Scientist: The starting design is an antibody Fv: VH: QVQLVQSGAEVKKPGASVKVSCKASGYTFTYYIMHWVRQAPGQGLEWMGYIYPRLGTTKYNEKFKGKATMTSDTSASTAYMELSSLRSDDTAVYYCARSFGQHFYLDYWGQGTTVTVSS VL: DIVMTQSPSTLSASVGDRVTITCKASQSIIFYLAWYQQKPGKAPKLLISDASYLESGVPSRFSGSGSGTEFTLTISSLQPDDFATYFCQQAFSMLVTFGQGTKLEIK

Its target is the head-to-tail stopper from Klausavirus: MTTMAEYKTEPRKASELKTGDIVHTWQLRVRVNEVKSARAYGQEEDLKREGHPPLVFWTVGTVLNLEEAKEAGFPASWCGSDGDGNPTWQVQSNDRSTWAVEV

Folding the sequences together gives this model.
Amino acid sequence: MTTMAEYKTEPRKASELKTGDIVHTWQLRVRVNEVKSARAYGQEEDLKREGHPPLVFWTVGTVLNLEEAKEAGFPASWCGSDGDGNPTWQVQSNDRSTWAVEV
Amino acid sequence: QVQLVQSGAEVKKPGASVKVSCKASGYTFTYYIMHWVRQAPGQGLEWMGYIYPRLGTTKYNEKFKGKATMTSDTSASTAYMELSSLRSDDTAVYYCARSFGQHFYLDYWGQGTTVTVSS
Amino acid sequence: DIVMTQSPSTLSASVGDRVTITCKASQSIIFYLAWYQQKPGKAPKLLISDASYLESGVPSRFSGSGSGTEFTLTISSLQPDDFATYFCQQAFSMLVTFGQGTKLEIK
Repeated sequence: MTTMAEYKTEPRKASELKTGDIVHTWQLRVRVNEVKSARAYGQEEDLKREGHPPLVFWTVGTVLNLEEAKEAGFPASWCGSDGDGNPTWQVQSNDRSTWAVEV
Repeated sequence: QVQLVQSGAEVKKPGASVKVSCKASGYTFTYYIMHWVRQAPGQGLEWMGYIYPRLGTTKYNEKFKGKATMTSDTSASTAYMELSSLRSDDTAVYYCARSFGQHFYLDYWGQGTTVTVSS
Repeated sequence: DIVMTQSPSTLSASVGDRVTITCKASQSIIFYLAWYQQKPGKAPKLLISDASYLESGVPSRFSGSGSGTEFTLTISSLQPDDFATYFCQQAFSMLVTFGQGTKLEIK
């Protein structure tokens, strides 16, 4: 069984995430689905000044390692579920931050 | 404009309780997680736990389970932390601090509340 | 728990010096690391998130680097306002832990 620590990752901005990317967040491996965006209310001017899109990006991705994460203490009841019963997790940020994405 | 304003300093005897408040303004209170961090005199920072006001859910550092109780009043945009069965080694400055997003970066802090426990 | 170990515990330096503070994690935290500055009698102030992202309003002389288990905070030309205590903090786990701090003193 391949554990989360065995995957190699590189940093990605939220605006650069694509469908199928796998993000490491907390104890979760989350496969990115459709990436959505909206205005970053209250942060727009600061983001523009810093050279970032004035947006928040998010996806409700598919959790690939829920059993491993549960063993590590992740509160599995916080996950959502898609129409097929697969566990989901919302991944969101503005472009100020980056995410560890599997390569 | 984000502000976290904490209640004033407290002097307590061993065995007493204290409830510290943290009033938030300048942002939507329920969208952010509120953390509590303590700093004993001359010491570093110790994370005590958090409350997520939208859900009322909490997570505590094991060291503070049974000692600290974190609550919130969303209509007042205020978080609370109660410390019970106070001992002299509970003497510290207690901070509230908020975070946004998946990873806990504490971007705004209250001014701190000094709690002194002495006989 | 993920243990964060800072070095040195105390650092003496002069205005204009280049200063480097290190932080080591007991396990990989990828790049989920923050740096804070704390002045006496004041709350900590967030300087850097994600190991290297400079927070808004923080002077550009501050920078952060590292990934995995080893991280550095660098001040390229020390100013009088920079004498303070610095803490690292891992944000990889929901169970937050801080380094024990590095006090930066005037020489």

How does it sit?

Colleague: Every structure and binding outcome here comes from computation rather than measurement. Numbering runs sequentially along each chain; binder residues carry VH or VL, and the rest are the target's. In CDR-H3, VH Q102 hydrogen-bonds to W26, W89 and Q90, while VH F104 rests against W26. VL I30, VL F31 and VL Y32 gather around A100, and VL M94 in CDR-L3 touches W26 and W78. This design is our first reference.

Scientist: Is the VH H103G + VL I30R + VL F92K candidate a better binder than the reference?

Colleague: No, it's predicted to be poorer. VL I30 ordinarily lies against H24 and A100, and the other two original residues graze W26. The candidate has no reliable pose, so a mismatch between its new charges and these nonpolar contacts is only an inference.

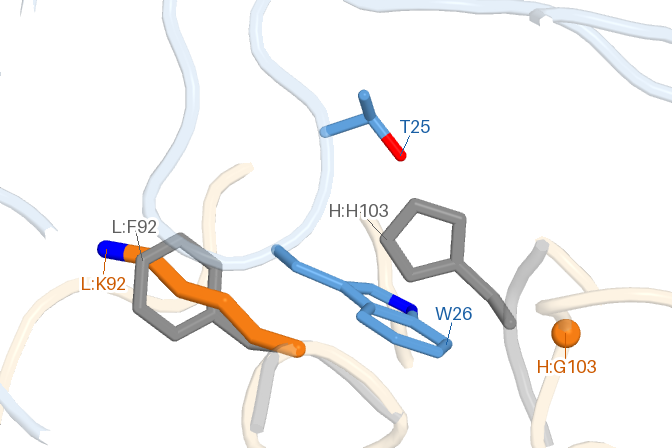
VL F92K and VH H103G overlaid on the earlier pose near target T25 and W26, with old side chains gray, new ones orange and target residues blue. These views use one predicted model apiece and draw its polar contacts as dashes; the text follows the consensus of the predictions, so the two can differ.

Scientist: Any binding benefit from VL Y53Q + VL F92K?

Colleague: None; it's a predicted liability. It replaces a tyrosine that hydrogen-bonds to E50 and H52, plus the ring grazing W26. Its placement is uncertain, and although VL F92K recurs, neither swap is isolated.

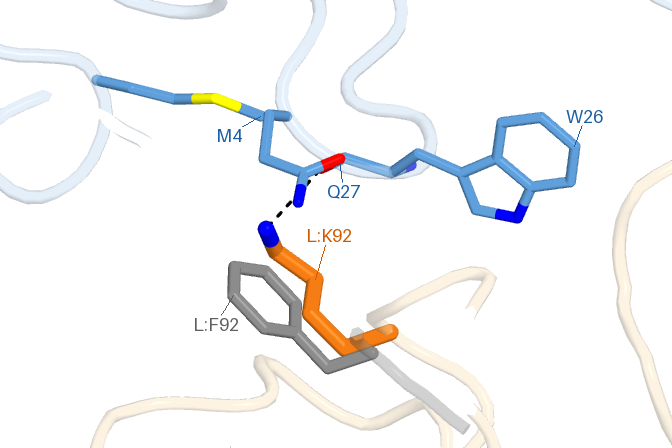
VL F92K beside target M4, W26 and Q27.

Scientist: Does VH H103Y make the association less stable?

Colleague: Yes, the modelled association weakens. The histidine only brushes T25 and W26. Tyrosine may be too bulky there, but without a trustworthy pose the contacts can't tell us.

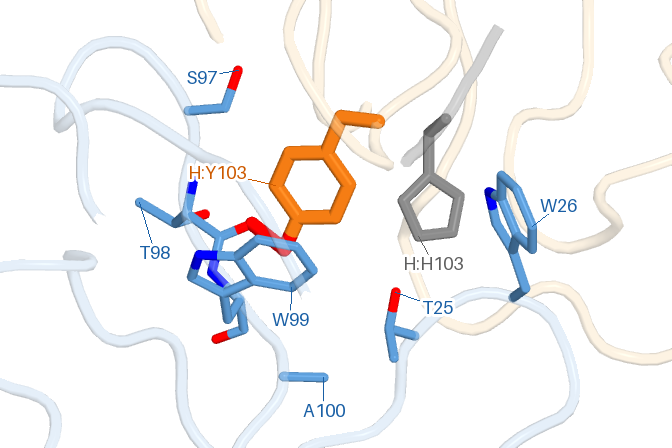
VH H103Y among target T25, W26 and S97 to A100.

Scientist: Is VL M94F a favourable change?

Colleague: Yes, strongly favourable in the prediction, and it becomes the reference. Phenylalanine keeps methionine's contacts with W26 and W78 and adds Q27, G73, F74 and P75. A flat, rigid ring probably fills this largely nonpolar patch better than a flexible chain. Elsewhere, VL F92 gains a backbone hydrogen bond with Q27, and VH H103 engages S97 and T98.

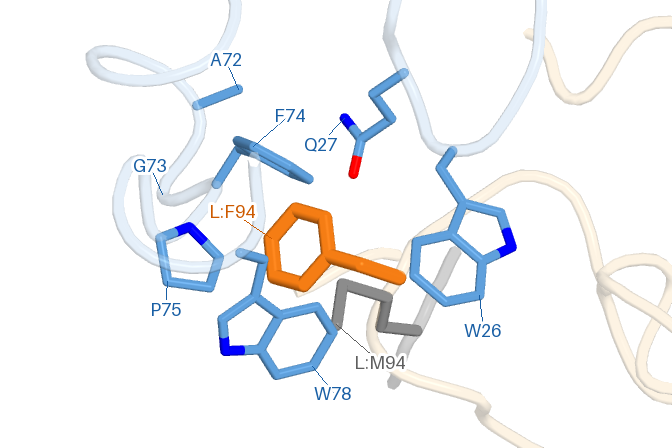
VL M94F with target W26, Q27, A72 to P75 and W78.

Scientist: What would you expect from VH T57L?

Colleague: Expect weaker binding. Neither residue holds a steady target contact from this CDR-H2 position. VL F94 loses Q27 while VL Y53 gains a hydrogen bond to H52, which leaves no clear explanation.

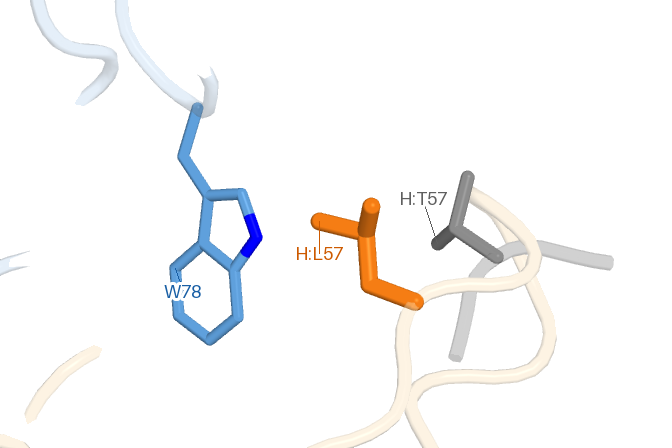
VH T57L near target W78.

Scientist: What is the expected affinity change for VH F100Y + VL S93Y + VL F94Y?

Colleague: A large predicted decrease. VH Y100 keeps V56 and S93 but loses Q92 and N94. VL Y93 forfeits serine's hydrogen bond to Q27, and VL Y94 trades Q27 packing for a bond to the G73 backbone. The larger side chains may disturb a close fit, though the blame can't be divided.

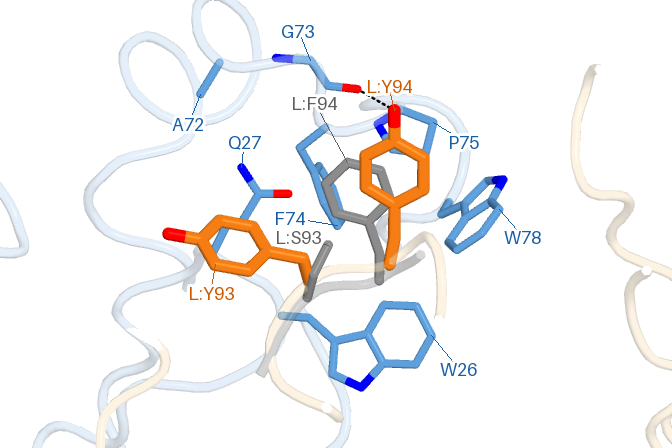
VL F94Y and VL S93Y with target W26, Q27, A72 to P75 and W78.

Scientist: Does VH F104L + VL I29V make a better binder?

Colleague: Yes, it's predicted to be better, and both swaps enter the reference. Leucine still rests on W26, so an aromatic ring seems unnecessary there. VL position 29 has no lasting target contact either way. The contacts don't explain the gain; a salt bridge from VL E55 to R96 even disappears.

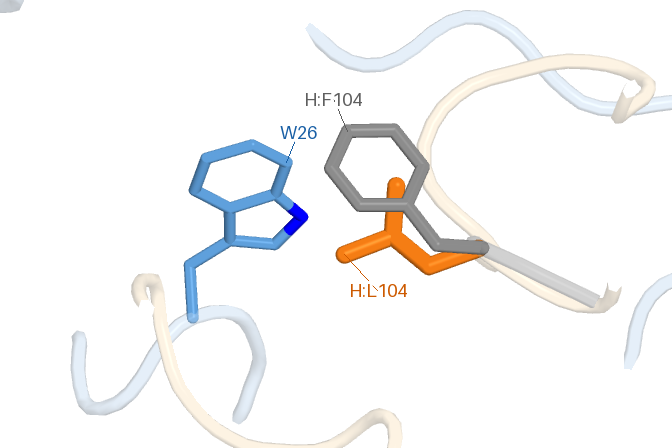
VH F104L beside target W26.

Scientist: Any benefit from VL F92Q?

Colleague: None; it's computed to hurt binding. Glutamine preserves the backbone hydrogen bonds with W26 and Q27 but loses the ring's packing against M4, H24 and Q27. Apparently the side chain contributes something that backbone pairing alone can't supply.

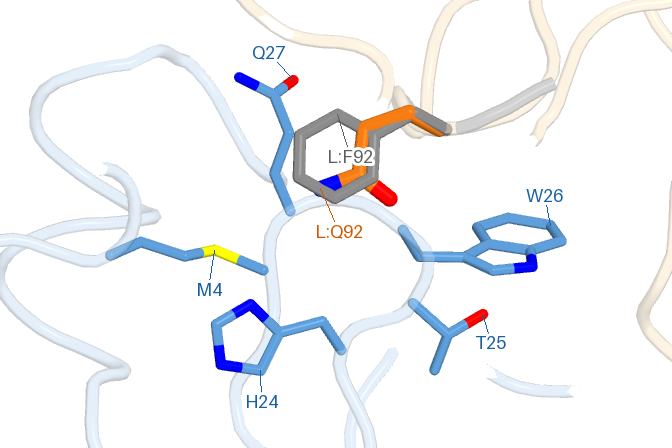
VL F92Q with target M4 and H24 to Q27.

Scientist: Does VH T57L + VH T58I + VL Y53K destabilize the association?

Colleague: No, it's predicted to become more stable, making this the reference. VH L57 now lies against W78, VH I58 grazes it, and VL K53 hydrogen-bonds to the backbone of R96, a residue the tyrosine only skims. VH R54 also gains a bond to Q90. No single swap earns the credit, and since VH T57L alone hurts an earlier reference, its effect may depend on its surroundings.

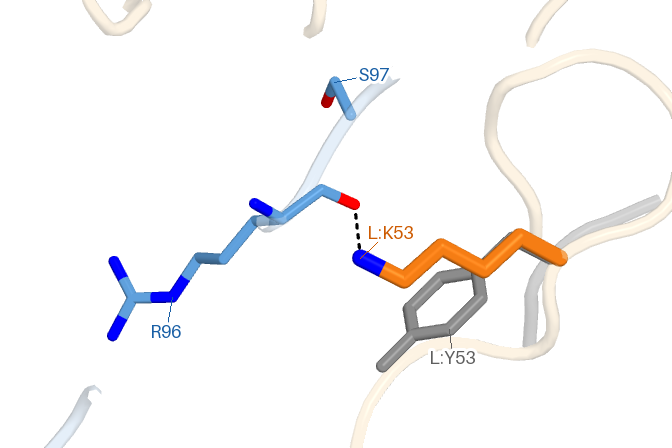
VL Y53K beside target R96 and S97.

Scientist: Is VH F100Y + VH Y105P favourable?

Colleague: No, the prediction is strongly unfavourable. VH F100 covers V56, Q92, S93 and N94, whereas tyrosine meets R96 instead. Proline gives up a faint touch on S97 and may distort CDR-H3 by restricting its backbone.

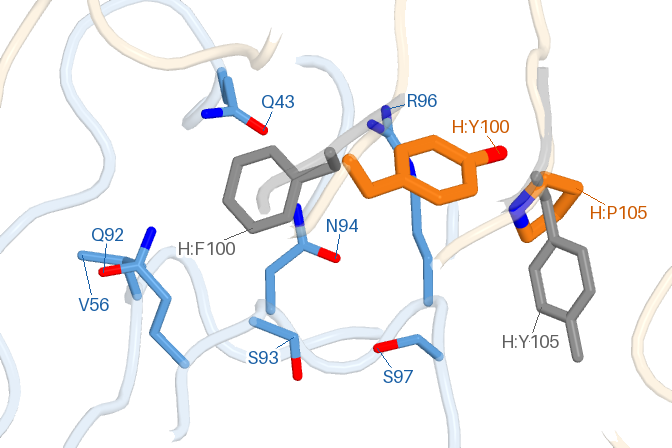
VH F100Y and VH Y105P near target V56, Q92 to N94, R96 and S97.

Scientist: What would you expect with VH Y31Q + VH F100N + VL Y32M?

Colleague: Expect much weaker binding. Three interface rings go: VH Y31 against V56, W58 and Q92, VH F100 on the adjoining patch, and VL Y32, which hydrogen-bonds to the H24 and A100 backbones. No dependable pose emerges, but lost aromatic packing is a plausible cause.

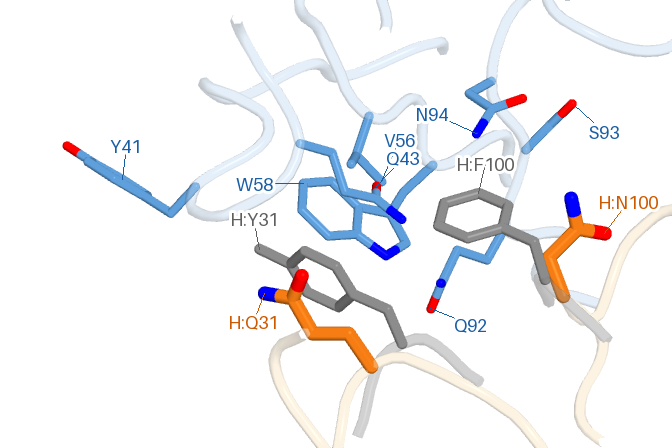
VH F100N and VH Y31Q overlaid on the earlier pose near target V56, W58 and Q92 to N94.

Scientist: How should affinity change with VL F94P?

Colleague: It's expected to decrease. Proline retains W26 and F74 but loses Q27, G73 and P75. Like the comparison with methionine, this suggests that the patch rewards phenylalanine's broad reach.

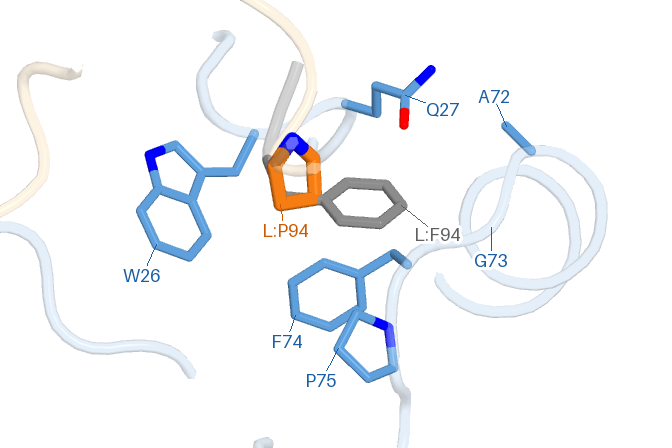
VL F94P with target W26, Q27 and A72 to P75.

Scientist: Is VH I58L + VL V29I + VL S52T better than the reference?

Colleague: No, they're predicted to be on par, so the reference stays. VH position 58 still just brushes W78, and neither VL position steadily engages the target. These conservative swaps probably have little to disturb.

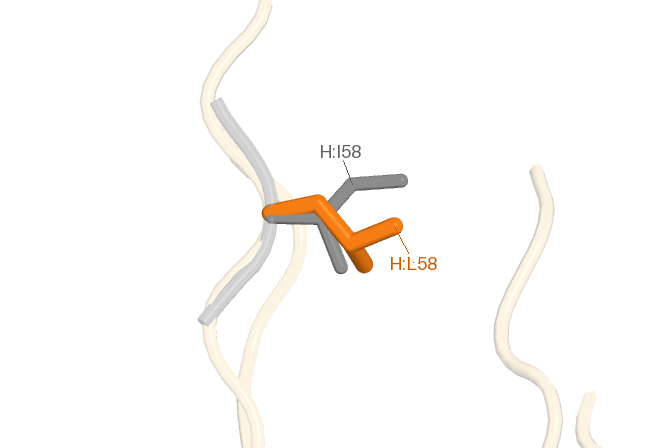
VH I58L, with no target residue close enough to draw.

Scientist: Any binding benefit from VH F100P + VL S93R?

Colleague: None; it's a severe predicted liability. It removes both the ring over V56 and the small serine bonded to Q27. Proline's rigidity or arginine's bulk could add to the cost, but the pose is too uncertain to say.

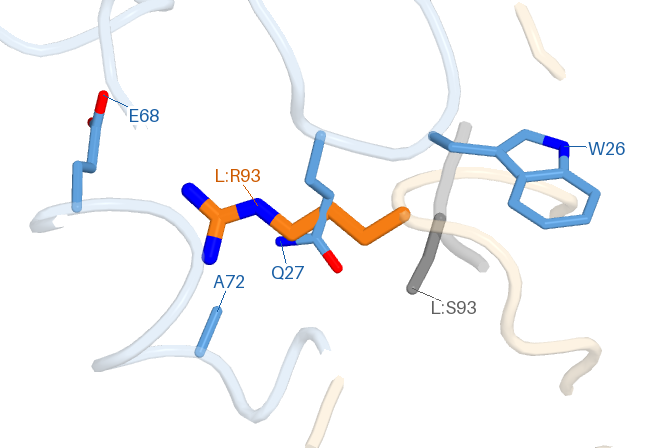
VL S93R overlaid on the earlier pose near target W26, Q27, E68 and A72.

Scientist: Does VH L55Q + VH Q102I + VL S93N make the complex less stable?

Colleague: Yes, far less stable as modelled. VH I102 keeps its backbone bond to W26 but loses W99 packing and the bonds to Q90 and Q92; unlike glutamine, its side chain can't hydrogen-bond. VL N93 also loses the bond to Q27. A new bond from VH Q55 to the Q90 backbone apparently can't compensate.

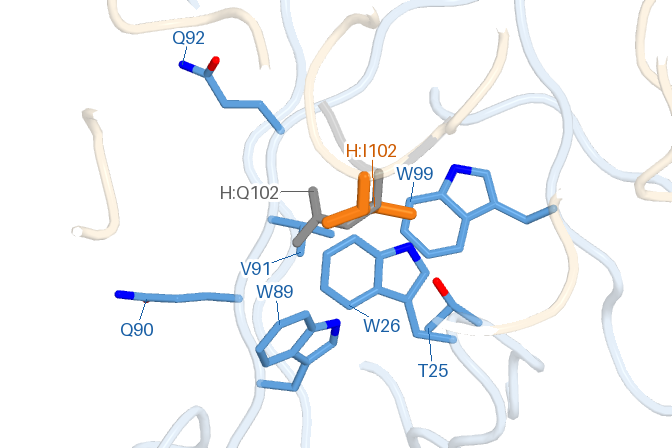
VH Q102I among target T25, W26, W89 to Q92 and W99.

Scientist: Is VH G26L favourable for binding?

Colleague: It's predicted to be neutral, and isn't kept. This CDR-H1 glycine barely reaches G42, and leucine finds no steady partner. VL D50 loses a hydrogen bond to T98 without evident cost.

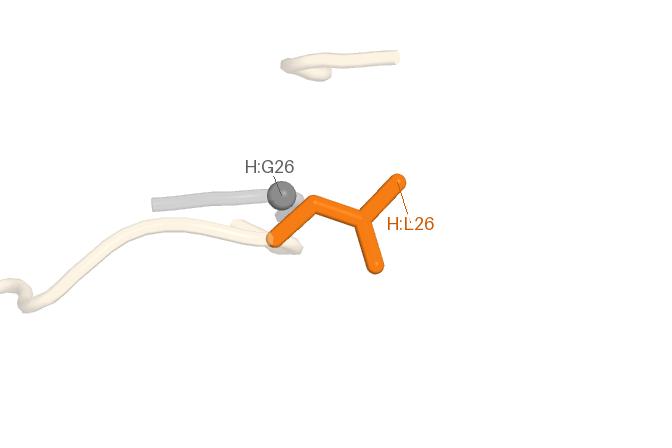
VH G26L, with no target residue near enough to show.

Scientist: What would you expect from VL S93W?

Colleague: Expect much weaker binding. Tryptophan touches Q27 and A72, and VL F94 regains W78, but two hydrogen bonds to Q27 vanish: serine's own and the backbone bond from VL F92. The bulky ring probably pushes CDR-L3 out of alignment.

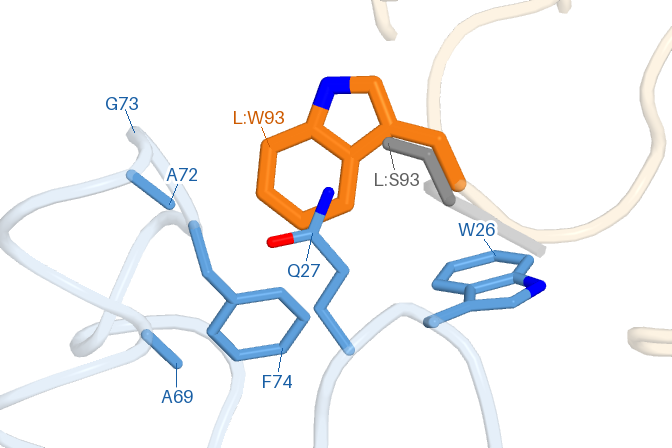
VL S93W with target W26, Q27, A69 and A72 to F74.

Scientist: Which candidate is best overall?

Colleague: The one carrying VH T57L + VH T58I + VH F104L + VL I29V + VL Y53K + VL M94F. It's predicted to bind far better than the start, with a confidently modelled interface.

Its sequence is: VH: QVQLVQSGAEVKKPGASVKVSCKASGYTFTYYIMHWVRQAPGQGLEWMGYIYPRLGLIKYNEKFKGKATMTSDTSASTAYMELSSLRSDDTAVYYCARSFGQHLYLDYWGQGTTVTVSS VL: DIVMTQSPSTLSASVGDRVTITCKASQSVIFYLAWYQQKPGKAPKLLISDASKLESGVPSRFSGSGSGTEFTLTISSLQPDDFATYFCQQAFSFLVTFGQGTKLEIK

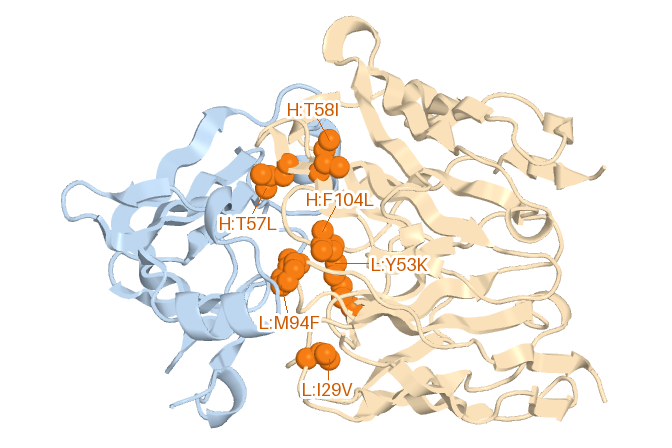
The final complex, with the target pale blue, the binder pale orange and side chains that differ from the start as orange spheres.

Scientist: So what does this target want from a binder?

Colleague: The predictions favour nonpolar packing around W26, supported by well-placed hydrogen bonds. The clearest evidence is in CDR-L3: phenylalanine at VL 92 against M4 and Q27, a small hydrogen-bonding serine at VL 93, and phenylalanine at VL 94 bridging W26 and the G73 to P75 loop.

Less directly, the combined swaps favour phenylalanine at VH 100, glutamine at VH 102 for bonding to the target's backbone, and tyrosines at VH 31 and VL 32. Leucines at VH 104 and VH 57 meet W26 and W78 respectively, and VL K53 reaches the R96 backbone, though their individual worth is unresolved.

The predictions argue against bulk at VL 93, polar replacements at VL 92, proline at VL 94 and tyrosine at VH 103. Avoid extra packing that comes at the price of the hydrogen bonds to Q27.